Target, a bacterial DUF4248 domain-containing protein: MPDEDFKIRSYGFQELAQLYLPHIQPRSASIRLRAWIDRSPELSQKLENLGLLKGCRILTPEMVREIVKVVGKP

Starting binder, a 121-residue nanobody (VHH): EVQLVESGGGLVQPGGSLRLSCAASGRTSSIYSTGWFRQAPGKGRELVASINNRISLKYYPDSVEGRFTISRDNAKRMVYLQMNSLRAEDTAVYYCAAAFRRSGGNFEKYWGQGTQVTVSS

Folding the sequences together gives this model.
Amino acid sequence: MPDEDFKIRSYGFQELAQLYLPHIQPRSASIRLRAWIDRSPELSQKLENLGLLKGCRILTPEMVREIVKVVGKP
Amino acid sequence: EVQLVESGGGLVQPGGSLRLSCAASGRTSSIYSTGWFRQAPGKGRELVASINNRISLKYYPDSVEGRFTISRDNAKRMVYLQMNSLRAEDTAVYYCAAAFRRSGGNFEKYWGQGTQVTVSS
């Protein structure tokens, strides 16, 4: 049975990364998601302004919304 | 619920190209993400390309980046893997896999039967 649609909510960083890249290990998915963020200066700045600090493992709903605007819904 | 059939494998010289096809039937609208994997003799199964159904987000490991391209034709229910600049190290059985999202953030995969790619002089 299919799962429900993607929702804007709090996610673990690895949790969200795995939704984008379900075929690879969670750590590798996290590395890739971080790289996508880092390659978008506007997104990086928005996330920092929203409180995303180096080493943070949890994304707030607003952070998730900003990521989805750039990368797309998983 | 879904069946996957790979085709397009064969024998090719180093530096050559092949295009693999993955034909999907069944509940194809529910596929979350399709990936191409390969398995060389005595080695584990390795992802070489993936594409998300909704946003067409593509992923390649470093070993094939720049040489392999995944693409999708939803109207034909096909996913393709274009392999260029092939090397002996690319010799493997290639599989396509469809991931379905399950509750709790888990995924379930369905696999095709595989198609052999041999890169040799």

The site centered on target residues L19 to I24, where a helix runs into a loop. Around them lay the target's helical R32 and W36, its C-terminal G72 to P74, and D3 near its acidic N-terminus. The starting binder reached this surface with all three CDRs and with framework residues F37 and L47. Numbering is sequential along each chain and follows no antibody scheme.

All structures and binding outcomes here were predicted, and none was measured. Each variant was built on the best design so far, the current lead, and compared with it.

## R101P and S103R

Both swaps fell in CDR3, where R101 rested against the target's D3 and L19 and S103 had no consistent partner. The variant was predicted to bind less tightly than the starting design and was dropped. It could not be placed reliably on the target. Proline may have distorted the loop, but the two effects could not be separated.

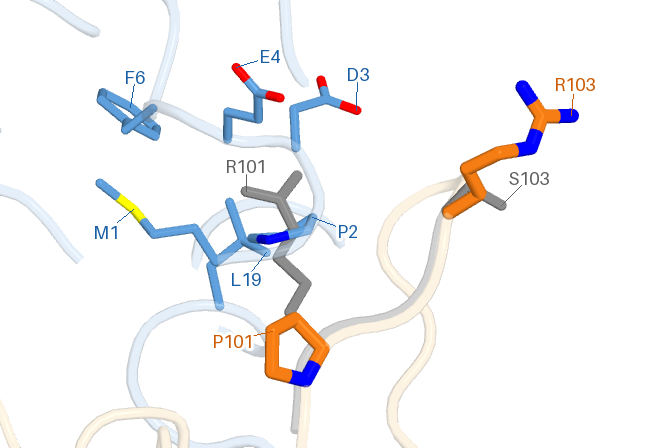
R101P and S103R, with old side chains in gray, new ones in orange and target residues, including D3, E4 and L19, in blue. Here and below, any dashes link polar atoms that lie close in one sampled model; the text counts only contacts that most of the models share.

## A99L and R101L

Two leucines entered CDR3, replacing A99, which grazed the target's H23, and R101, which lay against its D3 and L19. Predicted affinity rose, and the variant became the current lead.

L99 contacted the target's P22 and H23, while L101 met its E4 and L19 and formed a backbone-to-backbone hydrogen bond with E4. Elsewhere the binder gained salt bridges from R27 to target D3 and from R54 to target D5, plus a hydrogen bond from S30 to D3. Binder S33 lost its backbone hydrogen bond to target H23. Better nonpolar packing and a firmer hold on the acidic N-terminus probably helped, though neither leucine could be credited alone.

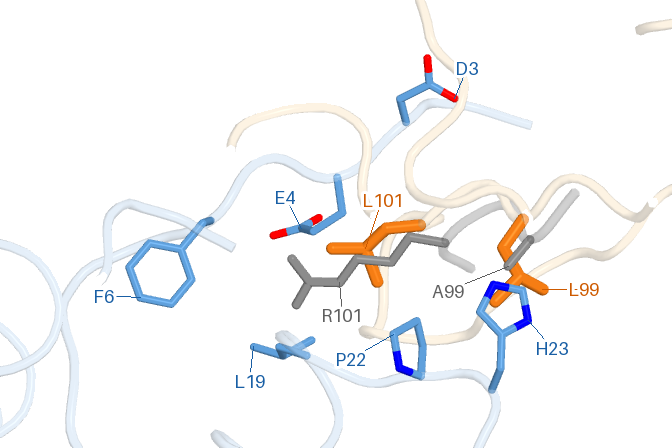
A99L and R101L beside the target's D3, E4, L19, P22 and H23.

## Y32W

In CDR1, Y32 hydrogen-bonded to the backbone of target L19 and lay against the target's L19, P22 and P74. The predicted change with tryptophan was an increase in binding, so this swap joined the two leucines in the current lead. W32 kept the hydrogen bond and the L19 and P74 contacts, and traded P22 for target F6. Its larger ring system likely spanned this hydrophobic patch better, with the indole NH standing in for the tyrosine hydroxyl as donor.

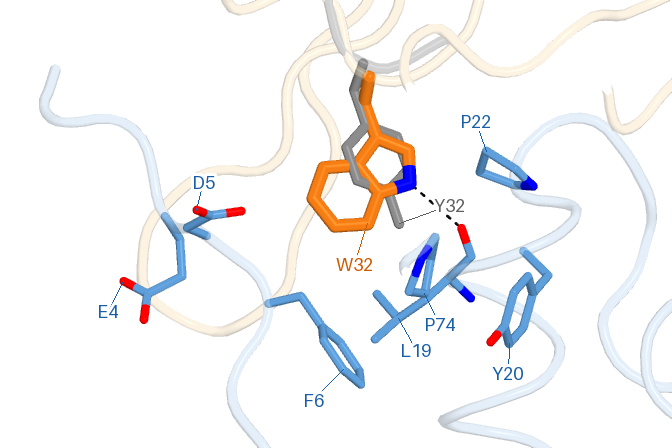
Y32W among the target's F6, L19, P22 and P74.

## R102Y

R102 in CDR3 touched the target's M1 and formed a salt bridge with its D3. Much weaker binding was computed for tyrosine, and arginine stayed. Y102 lay against target M1 and P2 but had no charge to offer D3. The binder's R27 and S30 also let go of D3, and W32 lost target F6, although S33 gained packing against target H23. The arginine probably helped position the target's N-terminus for several neighbors at once.

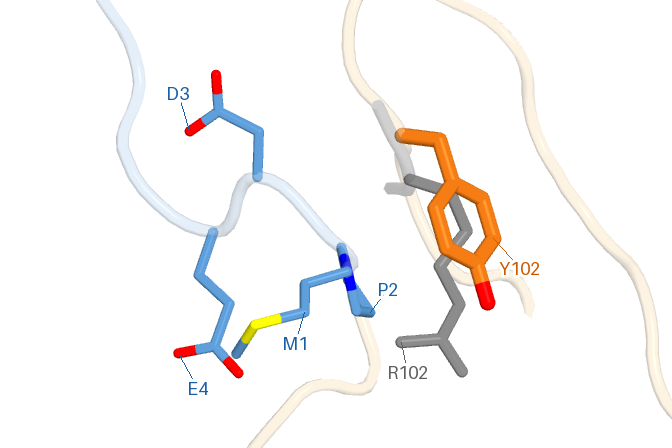
R102Y beside the target's M1, P2, D3 and E4.

## W32Y and L101R

This variant restored two starting residues. W32 had contacted the target's F6, L19 and P74, and L101 its E4 and L19. The variant was predicted to bind far less tightly than the current lead and was set aside.

Y32 kept the hydrogen bond to L19 but missed F6, while R101 only brushed target D5 and L19, without the backbone bond to E4. The binder also lost the links from R27 and S30 to target D3 and from S33 to target P22. L99 was still present, so it apparently could not sustain the earlier gains alone.

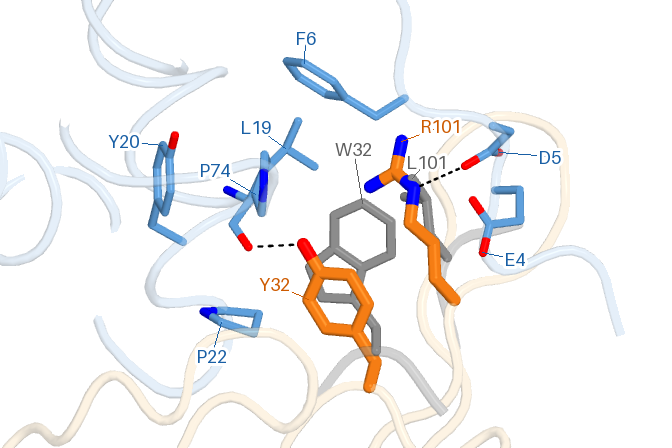
W32Y and L101R near the target's E4, D5, F6, L19 and P74.

## S30Y and L57R

The swaps replaced S30 in CDR1, hydrogen-bonded to target D3, and L57 in CDR2, seated against target Y20 and W36. Predicted affinity fell sharply, and neither was kept. No dependable binding geometry emerged. Losing the hydrogen bond or putting a charge on an aromatic patch could each have contributed.

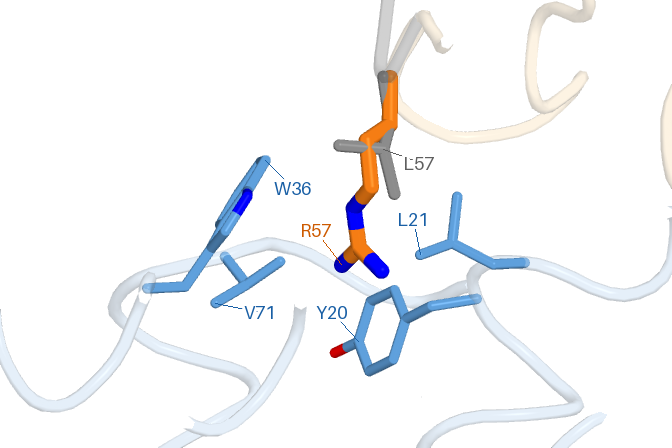
L57R laid onto the earlier design's pose, near the target's Y20, L21, W36 and V71.

## W32L and S103N

W32 bridged the target's F6, L19 and P74, whereas S103 only skimmed its P2 and E4. Together the swaps gave a large decrease in predicted binding and were discarded. The binder's placement became uncertain. Leucine lacks both the broad ring and the side-chain donor of tryptophan, making it the likelier cause, though S103N was not tested alone.

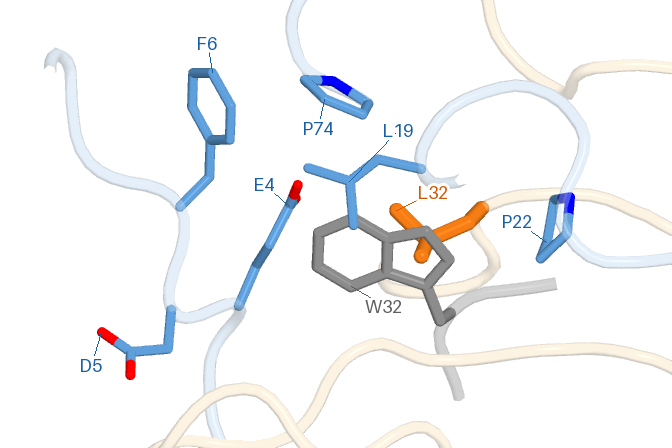
W32L near the target's F6, L19, P22 and P74.

## W32N

Here only W32 changed, the residue covering target F6, L19 and P74. Computed binding was much weaker with asparagine, and tryptophan was retained. The complex could not be modeled with confidence. Asparagine can donate a hydrogen bond, but it is probably too short and polar to cover this patch.

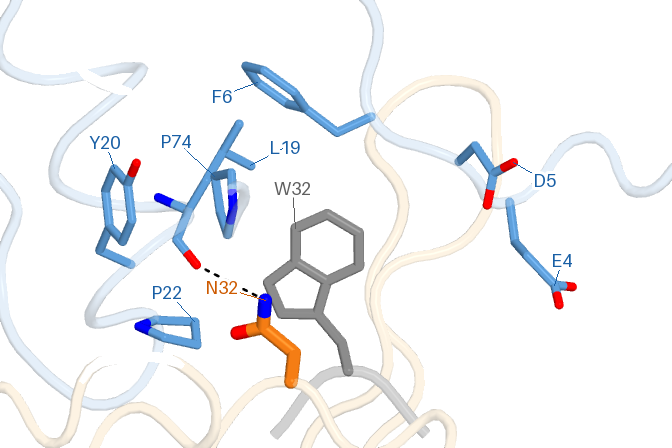
W32N near the target's F6, L19, Y20 and P74.

## G104P

G104 in CDR3 had no lasting contact with the target. In the model, proline appeared to leave binding about the same, and the current lead stood. P104 grazed target E4, and the binder's F37 lost contact with target H23. This peripheral position seemed to tolerate a stiffer backbone without profiting from it.

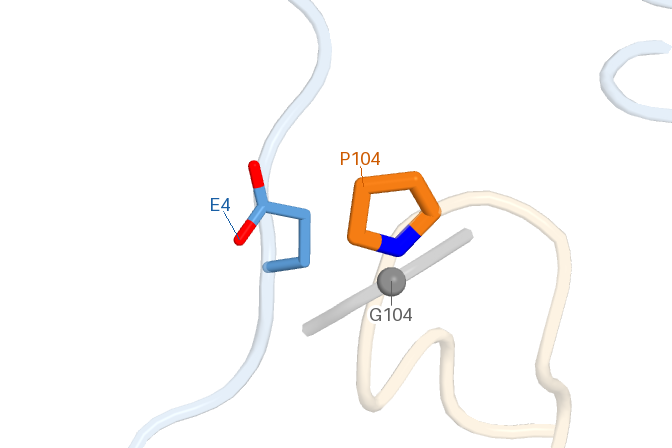
G104P beside the target's E4.

## W32Y and G104P

Proline again replaced the largely unengaged G104, while tyrosine replaced W32 against the target's F6, L19 and P74. This variant was predicted to bind far less tightly and was not adopted.

Y32 touched target P22 in place of F6, and P104 found no stable partner. Binder I55 picked up target K73, but R27 lost its salt bridge to target D3, S33 its contact with P22, and L101 its backbone bond to target E4. Given the earlier single swaps at both positions, losing tryptophan was the likely cause.

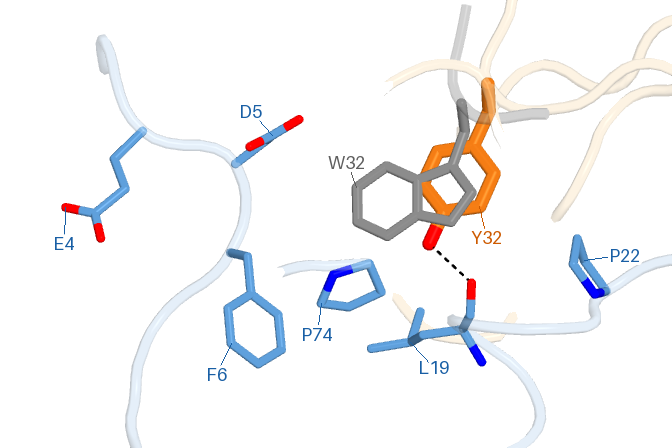
W32Y near the target's E4, F6, L19, P22 and P74.

## R54Y and Y59H

In CDR2, R54 formed a salt bridge with target D5, hydrogen-bonded to the backbone of target P74 and lay against target K73 despite their like charges. Y59 covered the target's L21, I24 and R32. With both swapped, predicted affinity dropped steeply, leaving the current lead in place. No trustworthy pose was found, so the loss could have reflected the missing charge, the smaller ring at 59, or both.

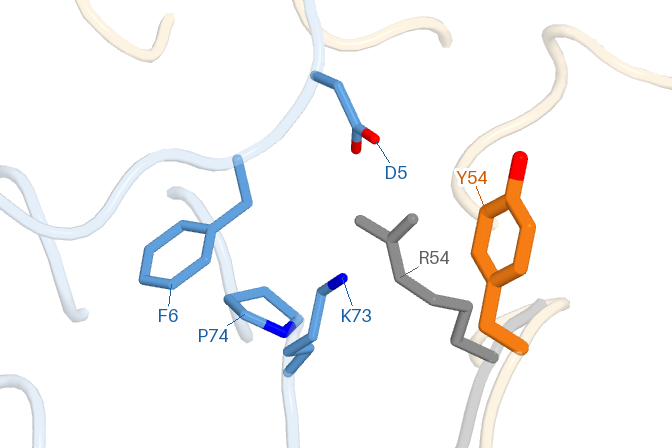
R54Y laid onto the earlier design's pose, near the target's D5, F6, K73 and P74.

## R54E and F107D

Acidic residues replaced R54, the partner of target D5, K73 and P74, and F107, which lay against target L19 and P22 from CDR3. The prediction was a large decrease in binding, and the pair was rejected.

The binder took a different pose, with E54 forming a salt bridge to target R39 and D107 touching target P41, close to the like-charged E42. Repulsion from D5 and a charge on the nonpolar patch plausibly disfavored the original arrangement. A new salt bridge thus need not signal a better design.

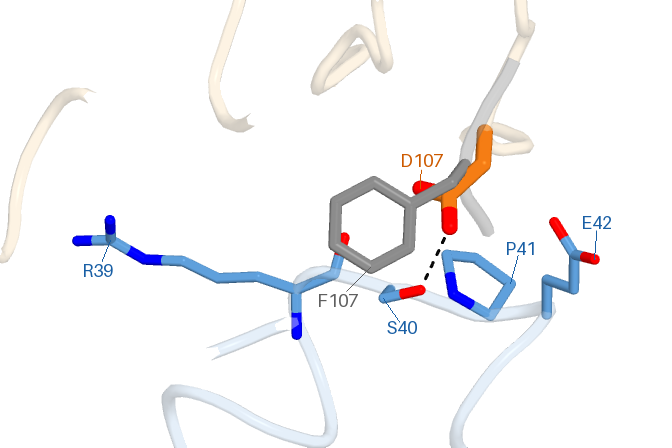
F107D with the old binder laid onto the new pose, near the target's R39, S40, P41 and E42.

## L57F

L57 in CDR2 sat against the target's Y20 and W36. Computed binding was essentially unaltered with phenylalanine, so leucine stayed. F57 kept both contacts and added target L21 and V71, while the binder's R54 lost its packing against target K73. Either hydrophobic side chain seemed adequate, and the wider contact brought no clear benefit.

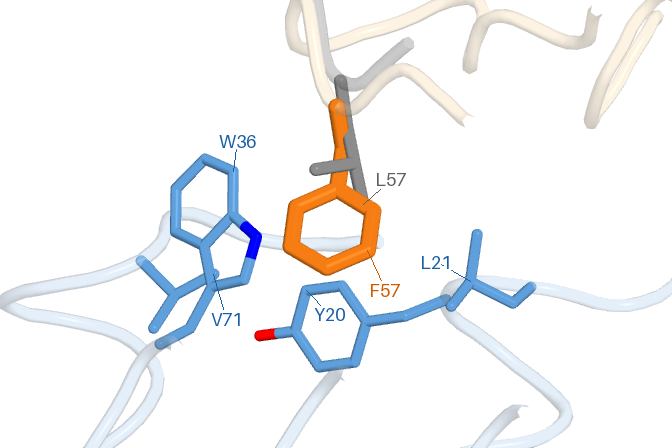
L57F among the target's Y20, L21, W36 and V71.

## G35A and F107P

G35 in CDR1 lightly touched target H23, and F107 covered target L19 and P22. Modeled together, the swaps appeared to impair binding severely, and neither was carried forward. The pose was too uncertain to read contacts from. Proline may have cost aromatic packing and bent CDR3, although crowding from the added methyl at 35 was also possible.

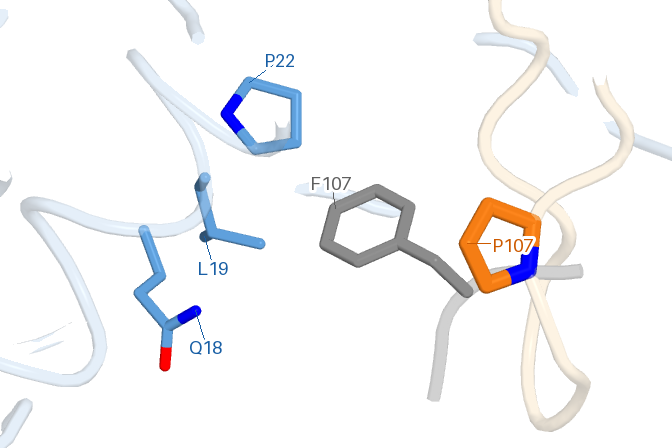
F107P near the target's Q18, L19 and P22.

## N52L

N52 in CDR2 hydrogen-bonded to the backbone of target Y20. The leucine variant was predicted to bind more tightly and became the current lead. L52 gave up that bond and nestled against the target's Y20 and P74, while binder I55 lost contact with target V71. Burying a nonpolar side chain against the two rings probably outweighed a hydrogen bond that water could also supply.

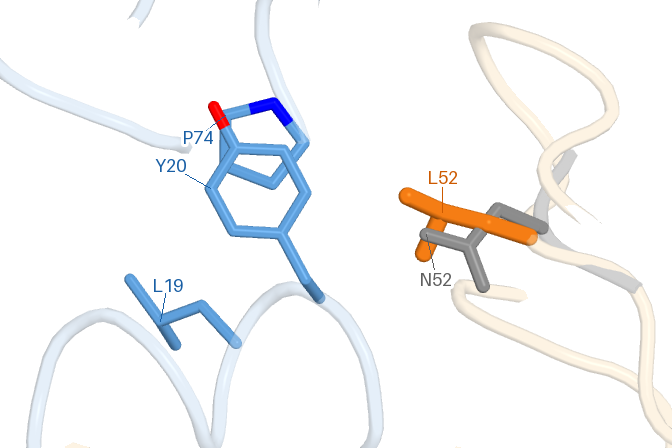
N52L beside the target's L19, Y20 and P74.

## Y59I

Y59 in CDR2 stretched across the target's L21, I24 and R32. With isoleucine, predicted affinity fell a long way, and tyrosine was kept. The variant had no well-defined position on the target. A short, branched side chain likely could not reproduce the reach of the flat ring.

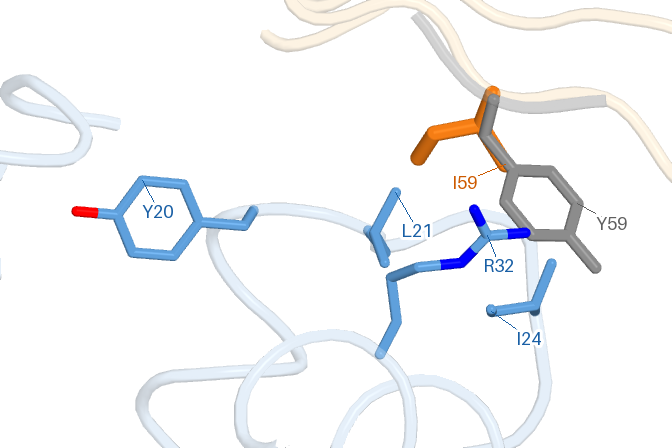
Y59I laid onto the earlier design's pose, near the target's L21, I24 and R32.

## E108P

E108 in CDR3 made only glancing contact with target M1. Proline brought a large decrease in predicted binding and was not kept. No reliable pose emerged, and so slight a contact did not explain the loss. Proline may have disturbed the backbone that positions the binder's neighboring F107.

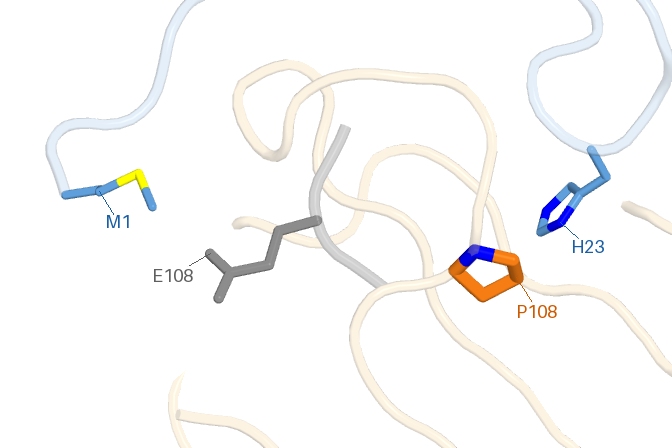
E108P laid onto the earlier design's pose, with the target's M1 and H23.

## R54Y and S103N

R54 engaged the target's D5, K73 and P74, and in the current lead S103 lay against target P2, sharing a backbone hydrogen bond with it. Much weaker binding was computed for the pair, which was dropped.

Y54 retained only K73, N103 merely brushed target E4, and binder I55 lost target Y20. The hold on both ends of the target chain seemed to loosen. Neither swap was tried alone, so their shares remained unknown.

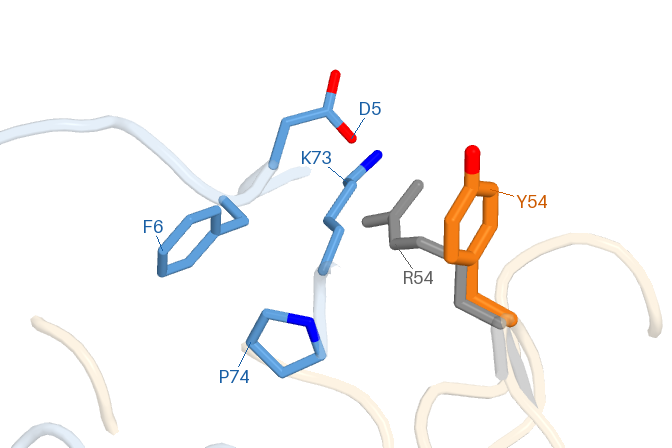
R54Y near the target's D5, F6, K73 and P74.

## F107E

F107 in CDR3 rested on the target's L19 and P22. Glutamate appeared to impair modeled binding greatly, and phenylalanine stayed. The binder could not be placed with any certainty, probably because a carboxylate is costly to bury against nonpolar residues. This agreed with the paired swaps that put aspartate or proline here.

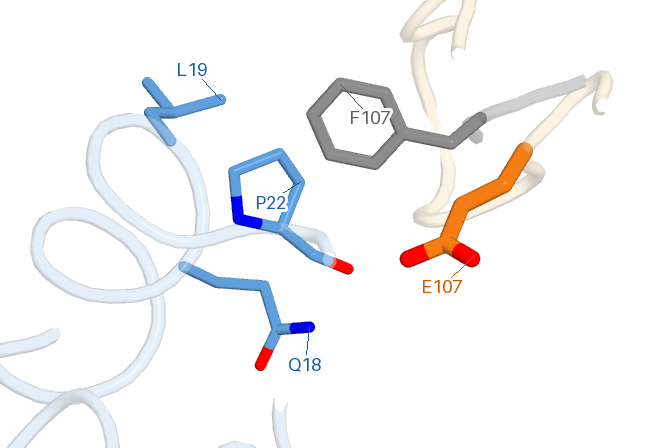
F107E laid onto the earlier design's pose, near the target's Q18, L19 and P22.

## Final design

The best design carried Y32W, N52L, A99L and R101L, and was predicted to bind far better than the start, with a confidently modeled interface.

Final sequence: EVQLVESGGGLVQPGGSLRLSCAASGRTSSIWSTGWFRQAPGKGRELVASILNRISLKYYPDSVEGRFTISRDNAKRMVYLQMNSLRAEDTAVYYCAALFLRSGGNFEKYWGQGTQVTVSS

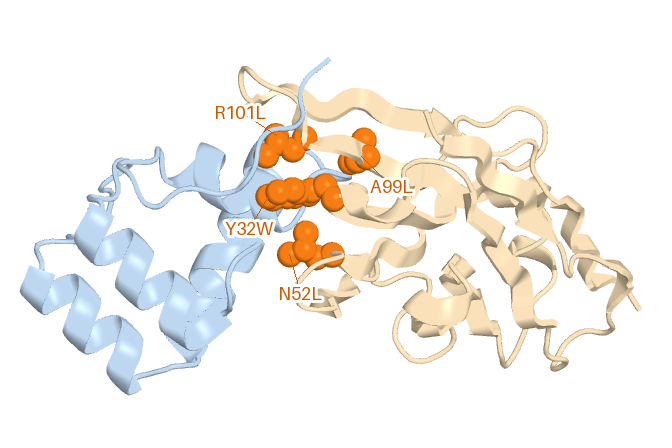
The whole final complex, with the target in pale blue, the binder in pale orange and side chains that differ from the start as orange spheres.

## What the target wants

The predictions favored hydrophobic cover over the target's F6, L19, Y20, P22 and P74. On the binder, that meant tryptophan at 32, combining a broad ring with a hydrogen bond, leucine at 52, the leucine pair at 99 and 101, and phenylalanine at 107. Alongside these, tyrosine was preferred at 59, while 57 accepted leucine or phenylalanine.

They also favored positive and polar partners for the target's acidic N-terminus: binder R27, S30 and R102 at target D3, binder R54 at target D5, and backbone hydrogen bonds from 101 and 103. Of these positions, only 102 was tested alone.

The predictions argued against smaller residues at 32 or 59, charges on the nonpolar patches, and removing the arginines at 54 or 102. Proline in CDR3 was tolerated at 104, but every variant carrying it at 101, 107 or 108 was predicted to bind more weakly.